# Side-chain edits in a minibinder against diadenosine tetraphosphate hydrolase

A helical proline of the target, diadenosine tetraphosphate hydrolase, lies against two aromatic rings of a 65-residue minibinder. The rest of the site mixes nonpolar side chains with acids and lysines.

Target sequence: MESKRRVVINFKDITYLKEGTVRQKEAHKVLLELNLFELLKNFNPILVGTIPINIDVESSDLDIICQSENHEDIVKVVREKYGKLPGFEVKTIPSYKNLKTTIITLEYKIFPIEIFVQNKLPEEQDSYLHMLVEYQVLLKEGEVFRSKIIALKQQGLKTEPAFAKLLNLEGNPYEALLTYGLQKGYIS

Starting binder: MTKEEFLKKVDELYEQDGTKISFYAEKKDGEVNVWYYIGDDDSYSSKEELKEAVEKNAKMFDEVQ

Folding the sequences together gives this model.
């Protein structure tokens, strides 16, 4: 029996989208057309969510997490370039998980786009860690598991609750999934 | 928690227009447990989607009474 090392996508680089599904390829094209990752280069952007790991549904958006100490720096840059795009909006939450949080939304072609900003390394943000755990579970469990996740999400369950349900995790699914990932060595 | 507590909490979070909330509710041992999350990758795409989710989960409280 072959002992396999898992192929790990470098999620900090969007080029993996070129070899993916039709929707992943369209996401790559849109991100390049906007030149969004170059615009955000000083804010450590990472594409997260369901499209990078191929568990998206029709309503899924492009989610980008960023770090900024002064949120007005990233807001100014994004507003100057994309402030006239449909759905452009900036909202600031004074404290979410003890951090000021800014969410910038806009729409481009088929994608709603969300930029989520905290003064925290993107690699330490929950959405990145969730995506890493989910990715590793999908690699280990295979395509039947993926299909079950998508079916649960189509029934209205959100991603982390869907994973927790199939993995039989109890309690807060957003926290339980991180604990599971730590125990399995999927995240550190 | 009670249906009234759930609806009040959702209203409080919803008052922050543009706040993206997600929640998970489950029945266990004759009670409804609810956890809230403000997420960047699992939020509702519209106010109507959020309202539908709230209504669906509010019915769960009727099932435990």
């Amino acid at each position: 029996m072959e002992s396999k090392r898992r192929v790990v996508i470098n999620f900090k680089d969007i080029t993996y989208l070129k070899e993916g599904t039709v929707r992943q390829k369209e996401a790559h094209k849109v991100l390049l057309e906007l030149n969004l990752f170059e615009l955000l280069k000083n804010f450590n952007p990472i594409l997260v969510g369901t499209i990078p790991i191929n568990i998206d549904v029709e309503s899924s958006d492009l989610d980008i997490i960023c770090q900024s100490e002064n949120h007005e720096d990233i807001v100014k840059v994004v507003r100057e370039k994309y402030g006239k795009l449909p759905g452009f909006e900036v909202k600031t939450i004074p404290s979410y998980k003890n951090l000021k949080t800014t969410i910038i939304t806009l729409e481009y072609k088929i994608f709603p786009i969300e930029i989520f900003v905290q003064n925290k390394l993107p690699e330490e943000q929950d959405s990145y860690l969730h995506m890493l755990v989910e990715y590793q579970v999908l690699l280990k469990e295979g395509e039947v598991f993926r299909s079950k996740i998508i079916a649960l999400k189509q029934q209205g369950l959100k991603t982390e609750p869907a994973f927790a349900k199939l993995l039989n995790l109890e309690g807060n699914p957003y926290e339980a999934l991180l604990t599971y990932g730590l125990q399995k060595g999927y995240i550190s | 928690m009670t249906k009234e507590e759930f609806l009040k909490k959702v209203d409080e979070l919803y008052e922050q227009d543009g706040t993206k909330i997600s929640f998970y509710a489950e029945k266990k041992d004759g009670e409804v447990n609810v956890w809230y999350y403000i997420g960047d990758d699992d939020s509702y795409s519209s106010k109507e989607e959020l309202k539908e989710a709230v209504e669906k989960n509010a019915k769960m409280f009727d099932e435990v009474q």

Every structure here is modelled, and each effect on binding comes from calculation rather than experiment. Each variant is made from and compared with the template, the best design up to that point.

## 1. Gly39 to Met, Tyr44 to Gln

Both edits lie in a binder loop, where Gly39 grazes target Glu114 and Tyr44 rests on target Lys158. Predicted binding is weaker. The variant cannot be placed reliably, so contacts offer no explanation.

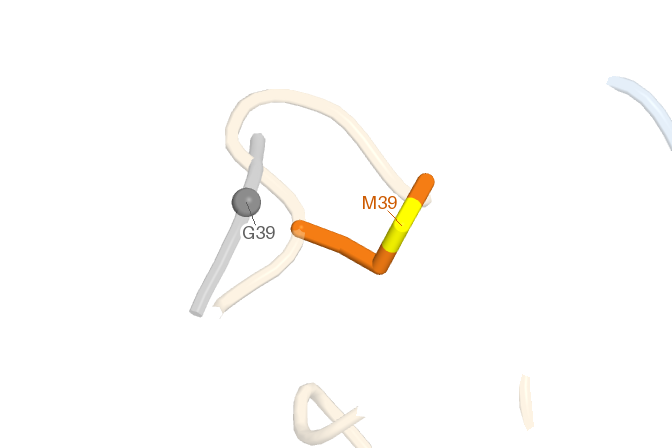
Gly39 to Met is overlaid on the template's pose, with old side chains gray, new ones orange and target residues blue, though none is near enough to appear here. Dashes in these pictures mark polar contacts in a single prediction; the text goes by what most predictions agree on, which may be fewer bonds.

## 2. Ile38 to Val, Asp42 to Lys

Binder Ile38 contacts target Tyr96, while binder Asp42 meets target Lys158 and Thr159. The pair brings a predicted loss. No dependable pose emerges, though a positive charge near Lys158 could be repelled.

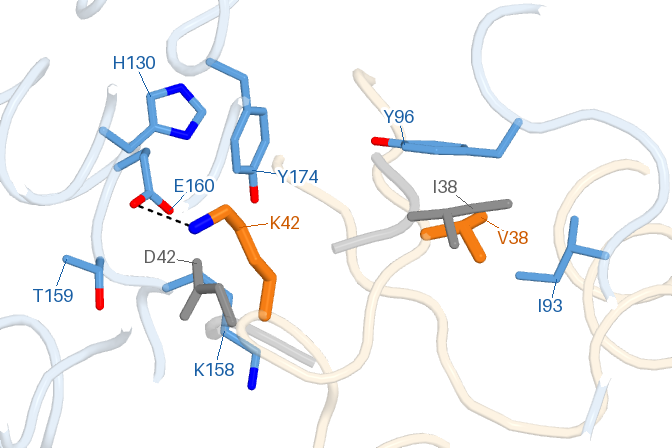
Ile38 to Val and Asp42 to Lys appear with target Tyr96, Lys158, Thr159 and Glu160.

## 3. Asp42 to Leu, Tyr44 to Val

Both binder residues touch target Lys158, and Asp42 hydrogen-bonds to the target's Thr159 backbone. Predicted affinity is lower. The pose is uncertain, but leucine's inability to form that bond may contribute.

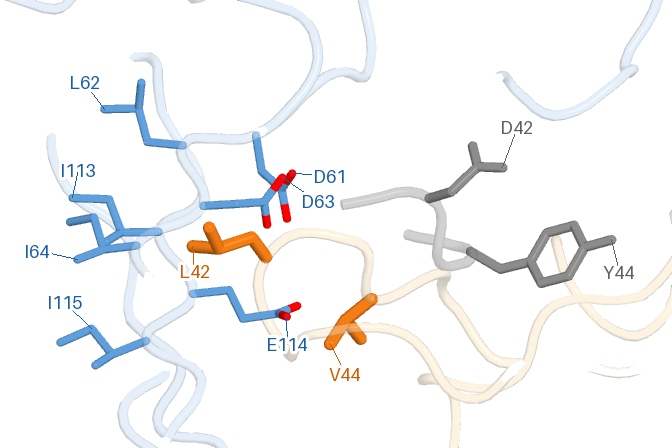
Asp42 to Leu and Tyr44 to Val are overlaid on the template's pose, with target Asp61, Asp63 and Glu114.

## 4. Asp40 to Pro, Asp41 to Gly

In the same loop, Asp40 brushes target Asp63 and Glu114, and Asp41 lies against target Gly49 and Asp63. Predicted binding is stronger, and this variant becomes the template. Pro40 nestles against target Asp63, Phe116 and Ser127, while the Gly41 backbone hydrogen-bonds to Asp63. Removing two carboxylates from acidic surroundings probably eases repulsion, and proline adds nonpolar surface, but the edits' contributions cannot be separated.

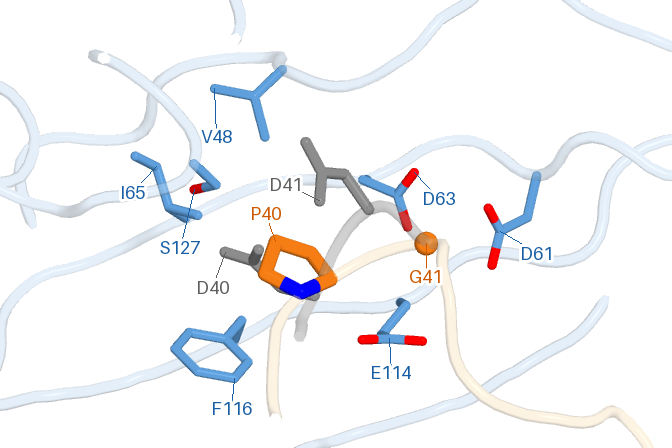
Asp40 to Pro and Asp41 to Gly are shown with target Asp63, Glu114, Phe116 and Ser127.

## 5. Glu49 to Asp

Glu49, in the binder's second helix, just reaches target Lys158. Predicted affinity is essentially unchanged, and the template stays. The shorter aspartate makes no lasting target contact, suggesting a peripheral position.

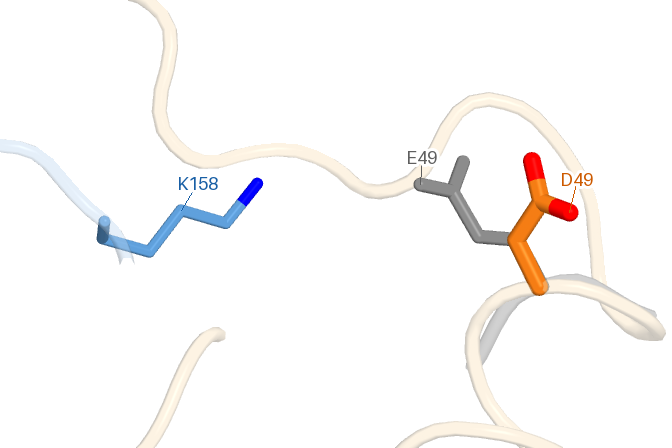
Glu49 to Asp appears with target Lys158.

## 6. Gly39 to Phe

Binder Gly39 skims target Glu114 and Phe116. This edit gives a predicted loss. Phe39 reaches target His130 and Glu160, but neighbouring Pro40 loses contact with target Asp63. The ring may disturb a loop shape that glycine permits.

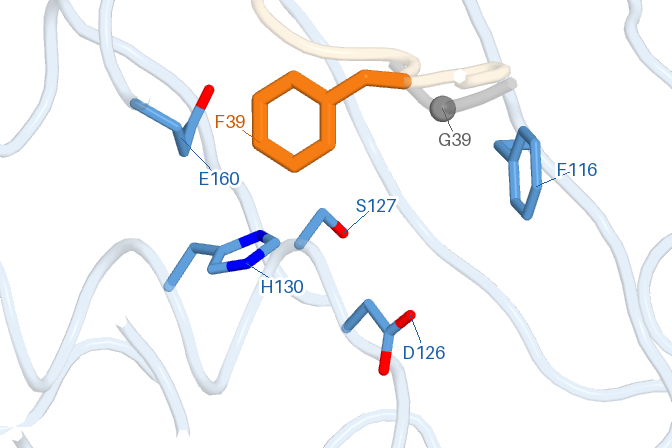
Gly39 to Phe is drawn with target Phe116, His130 and Glu160.

## 7. Lys20 to Thr, Tyr24 to Arg

Binder loop residue Lys20 touches target Ile103, and Tyr24, on the first strand, covers target Leu157, Pro161 and Pro173. Predicted binding is much weaker. Thr20 retains Ile103, whereas Arg24 keeps only the prolines. A charged group probably suits this nonpolar patch poorly, although either edit could contribute.

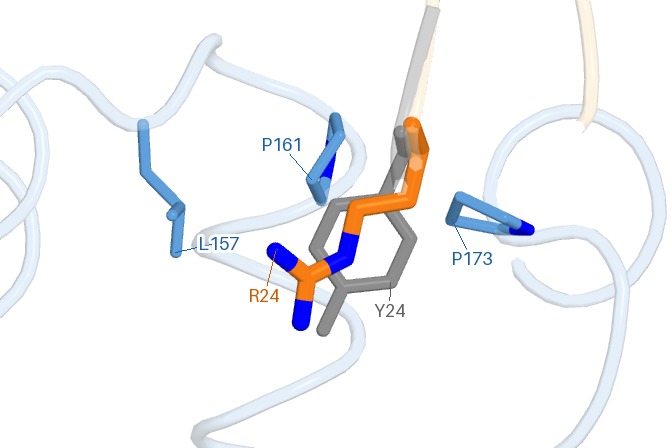
Tyr24 to Arg is shown with target Leu157, Pro161 and Pro173.

## 8. Tyr24 to Leu

Here the binder's ring over target Leu157, Pro161 and Pro173 is replaced alone. The predicted loss is large. Leu24 touches only Pro173, suggesting that hydrophobicity is insufficient without a broad aromatic face to span the patch.

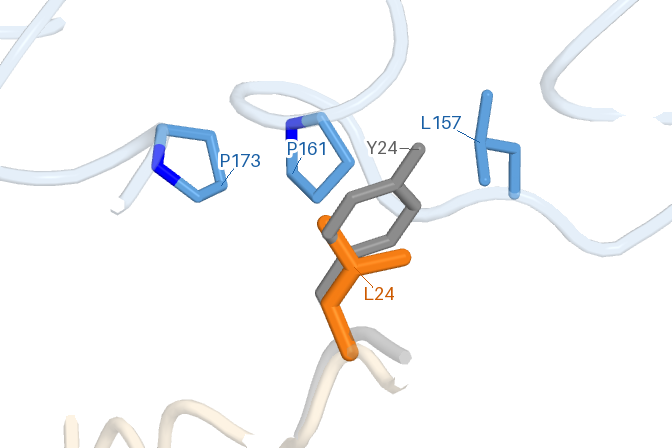
Tyr24 to Leu appears with target Leu157, Pro161 and Pro173.

## 9. Tyr36 to Phe, Ser43 to Thr

Tyr36, on the binder's second strand, has no persistent target contact, and loop residue Ser43 grazes target Glu114 and Lys158. Predicted affinity is higher, and both edits are carried forward. Phe36 still lacks a steady partner, and Thr43 only brushes Lys158. Elsewhere, binder Asp42 gains a salt bridge to target Lys153, and binder Ser22 a hydrogen bond to target Tyr174, so the benefit may be indirect.

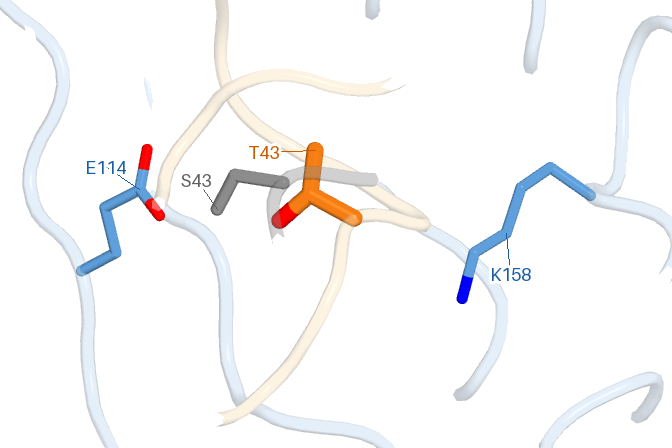
Ser43 to Thr is drawn with target Glu114 and Lys158.

## 10. Tyr24 to Thr, Ile38 to Val

Binder Tyr24 spans the target's leucine and proline patch, while Ile38 meets target Tyr96 through packing and a backbone hydrogen bond. A predicted loss follows. Val38 preserves both interactions, but Thr24 misses target Leu157, making the absent ring the likelier cause.

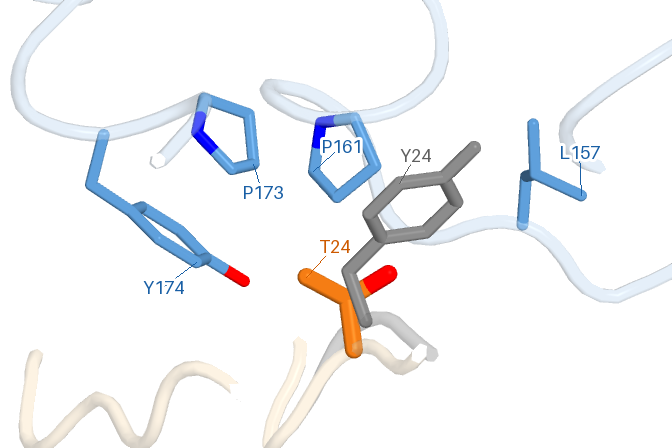
Tyr24 to Thr is shown with target Leu157, Pro161, Pro173 and Tyr174.

## 11. Phe23 to Asp

Phe23, on the binder's first strand, lightly contacts target Tyr174. With aspartate, predicted binding is weaker. Asp23 just reaches target Lys158, while binder Ser22 loses its bond to Tyr174 and binder Asp42 a salt bridge to Lys158. Exchanging a ring for a charge may unsettle the strand.

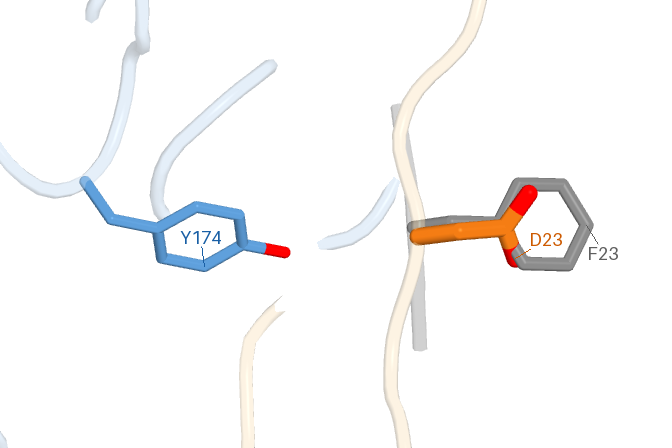
Phe23 to Asp appears with target Tyr174.

## 12. Gly39 to Leu, Lys56 to Met

Binder Gly39 skims target Phe116, and Lys56, in the second helix, grazes target Gln155. The variant has lower predicted affinity. The binder shifts, with Leu39 against target Tyr174, Met56 lacking steady contact and Lys20 losing its salt bridge to target Glu114. Bulk at position 39 is again a plausible cause, though not isolated here.

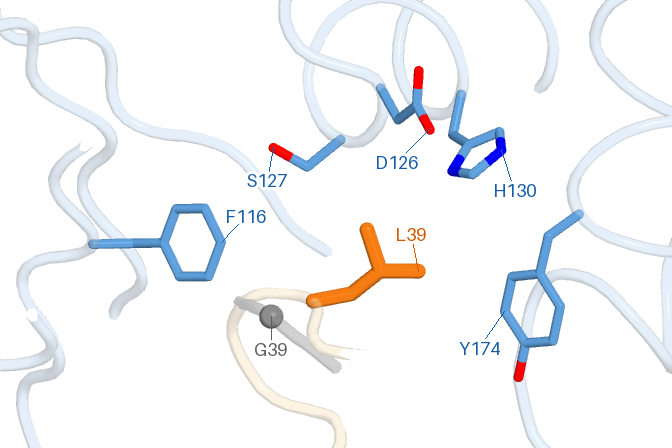
Gly39 to Leu is drawn with target Phe116, His130 and Tyr174.

## 13. Asp17 to Ala

Asp17, in the binder's first helix, rests on target Ile93. The result is a predicted gain, and the edit joins the template. Ala17 keeps that contact, and binder Gln16 and Ile38 now meet Ile93 too. A methyl group probably suits this nonpolar neighbour better than a carboxylate, which is costly to strip of water.

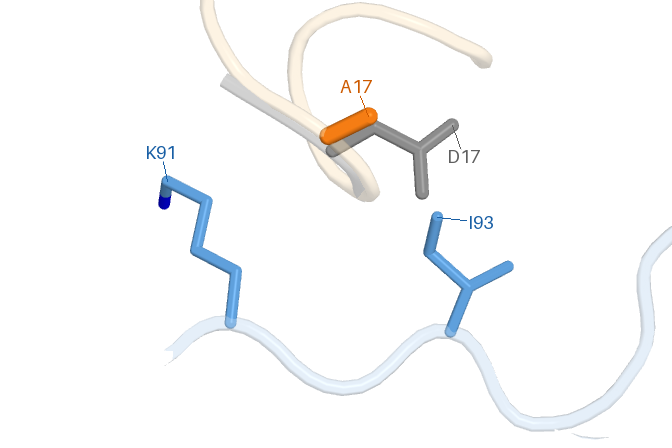
Asp17 to Ala is shown with target Lys91 and Ile93.

## 14. Gly18 to Asp, Trp35 to Leu

Binder loop residue Gly18 brushes target Lys91, and Trp35, on the second strand, covers target Gly171, Asn172 and Pro173. Predicted affinity is far lower. Leu35 retains only Asn172, while Asp18 touches Lys91 but approaches target Glu89. Lost aromatic coverage and charge repulsion may both matter.

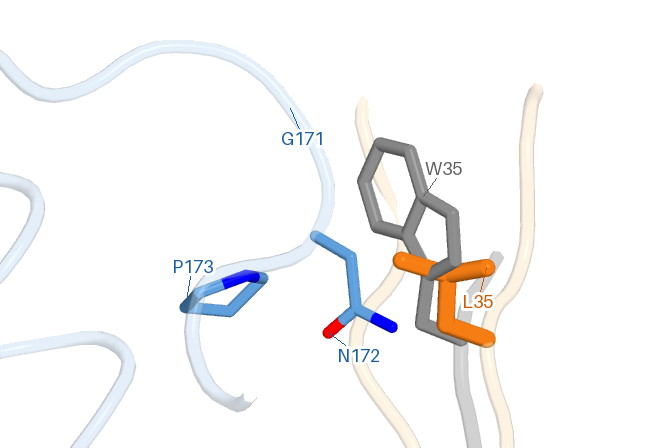
Trp35 to Leu appears with target Gly171, Asn172 and Pro173.

## 15. Ser22 to Pro, Glu26 to Arg

On the binder's first strand, Ser22 grazes target Tyr174 and Glu26 has no stable target partner. Together the edits bring a large predicted loss. Pro22 meets target Lys158, and Arg26 forms a salt bridge with target Glu170. These contacts do not explain the result, but proline, lacking a backbone NH, may disrupt the strand.

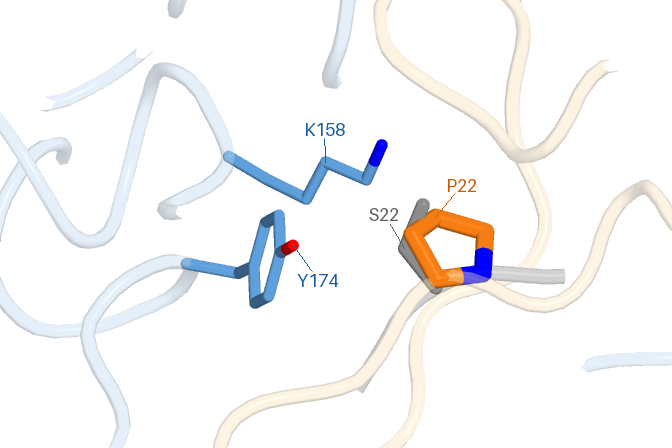
Ser22 to Pro is drawn with target Lys158 and Tyr174.

## 16. Pro40 to His, Asp42 to Gln

Binder Pro40 sits among target Val48, Asp63, Ile65, Phe116 and Ser127, while Asp42 pairs with target Lys153 and hydrogen-bonds to Thr159. Predicted binding is far weaker. His40 keeps only Ser127, and Gln42 bonds instead to target Ser59. The loss probably reflects poorer packing, the missing charge or both.

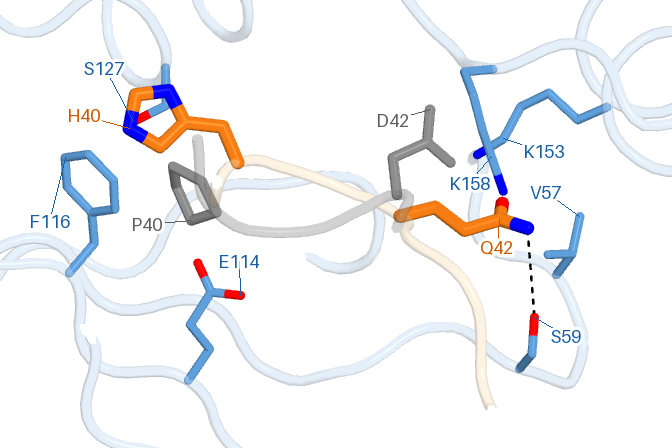
Pro40 to His and Asp42 to Gln are shown with target Ser59, Phe116, Ser127 and Lys153.

## The final design and the target's preferences

Variant 13 is the best overall, with much stronger predicted binding than the start and a confidently modelled interface. It carries Asp17 to Ala, Tyr36 to Phe, Asp40 to Pro, Asp41 to Gly and Ser43 to Thr.

Final binder: MTKEEFLKKVDELYEQAGTKISFYAEKKDGEVNVWFYIGPGDTYSSKEELKEAVEKNAKMFDEVQ

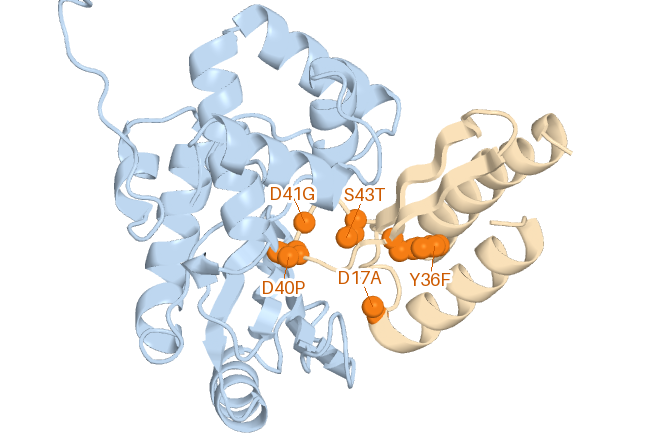
The final complex shows the target in pale blue and the binder in pale orange, with side chains that differ from the start as orange spheres.

The predictions favor broad aromatic side chains around target Pro173, most clearly at binder position 24 and probably at 35. They also favor a small nonpolar residue at 17, against target Ile93. In the binder loop, the preferred pattern is glycine at 39, proline at 40 against target Phe116, glycine at 41 beside target Asp63, and aspartate at 42 toward target Lys153 and Thr159. Support for positions 40 to 42, as for binder Phe36 and Thr43, comes only from paired edits.

The same predictions argue against bulk at 39, aspartate at 23 and loss of the ring at 24. More tentatively, they disfavor proline at 22 and acidic side chains facing the target's Asp63 and Glu114.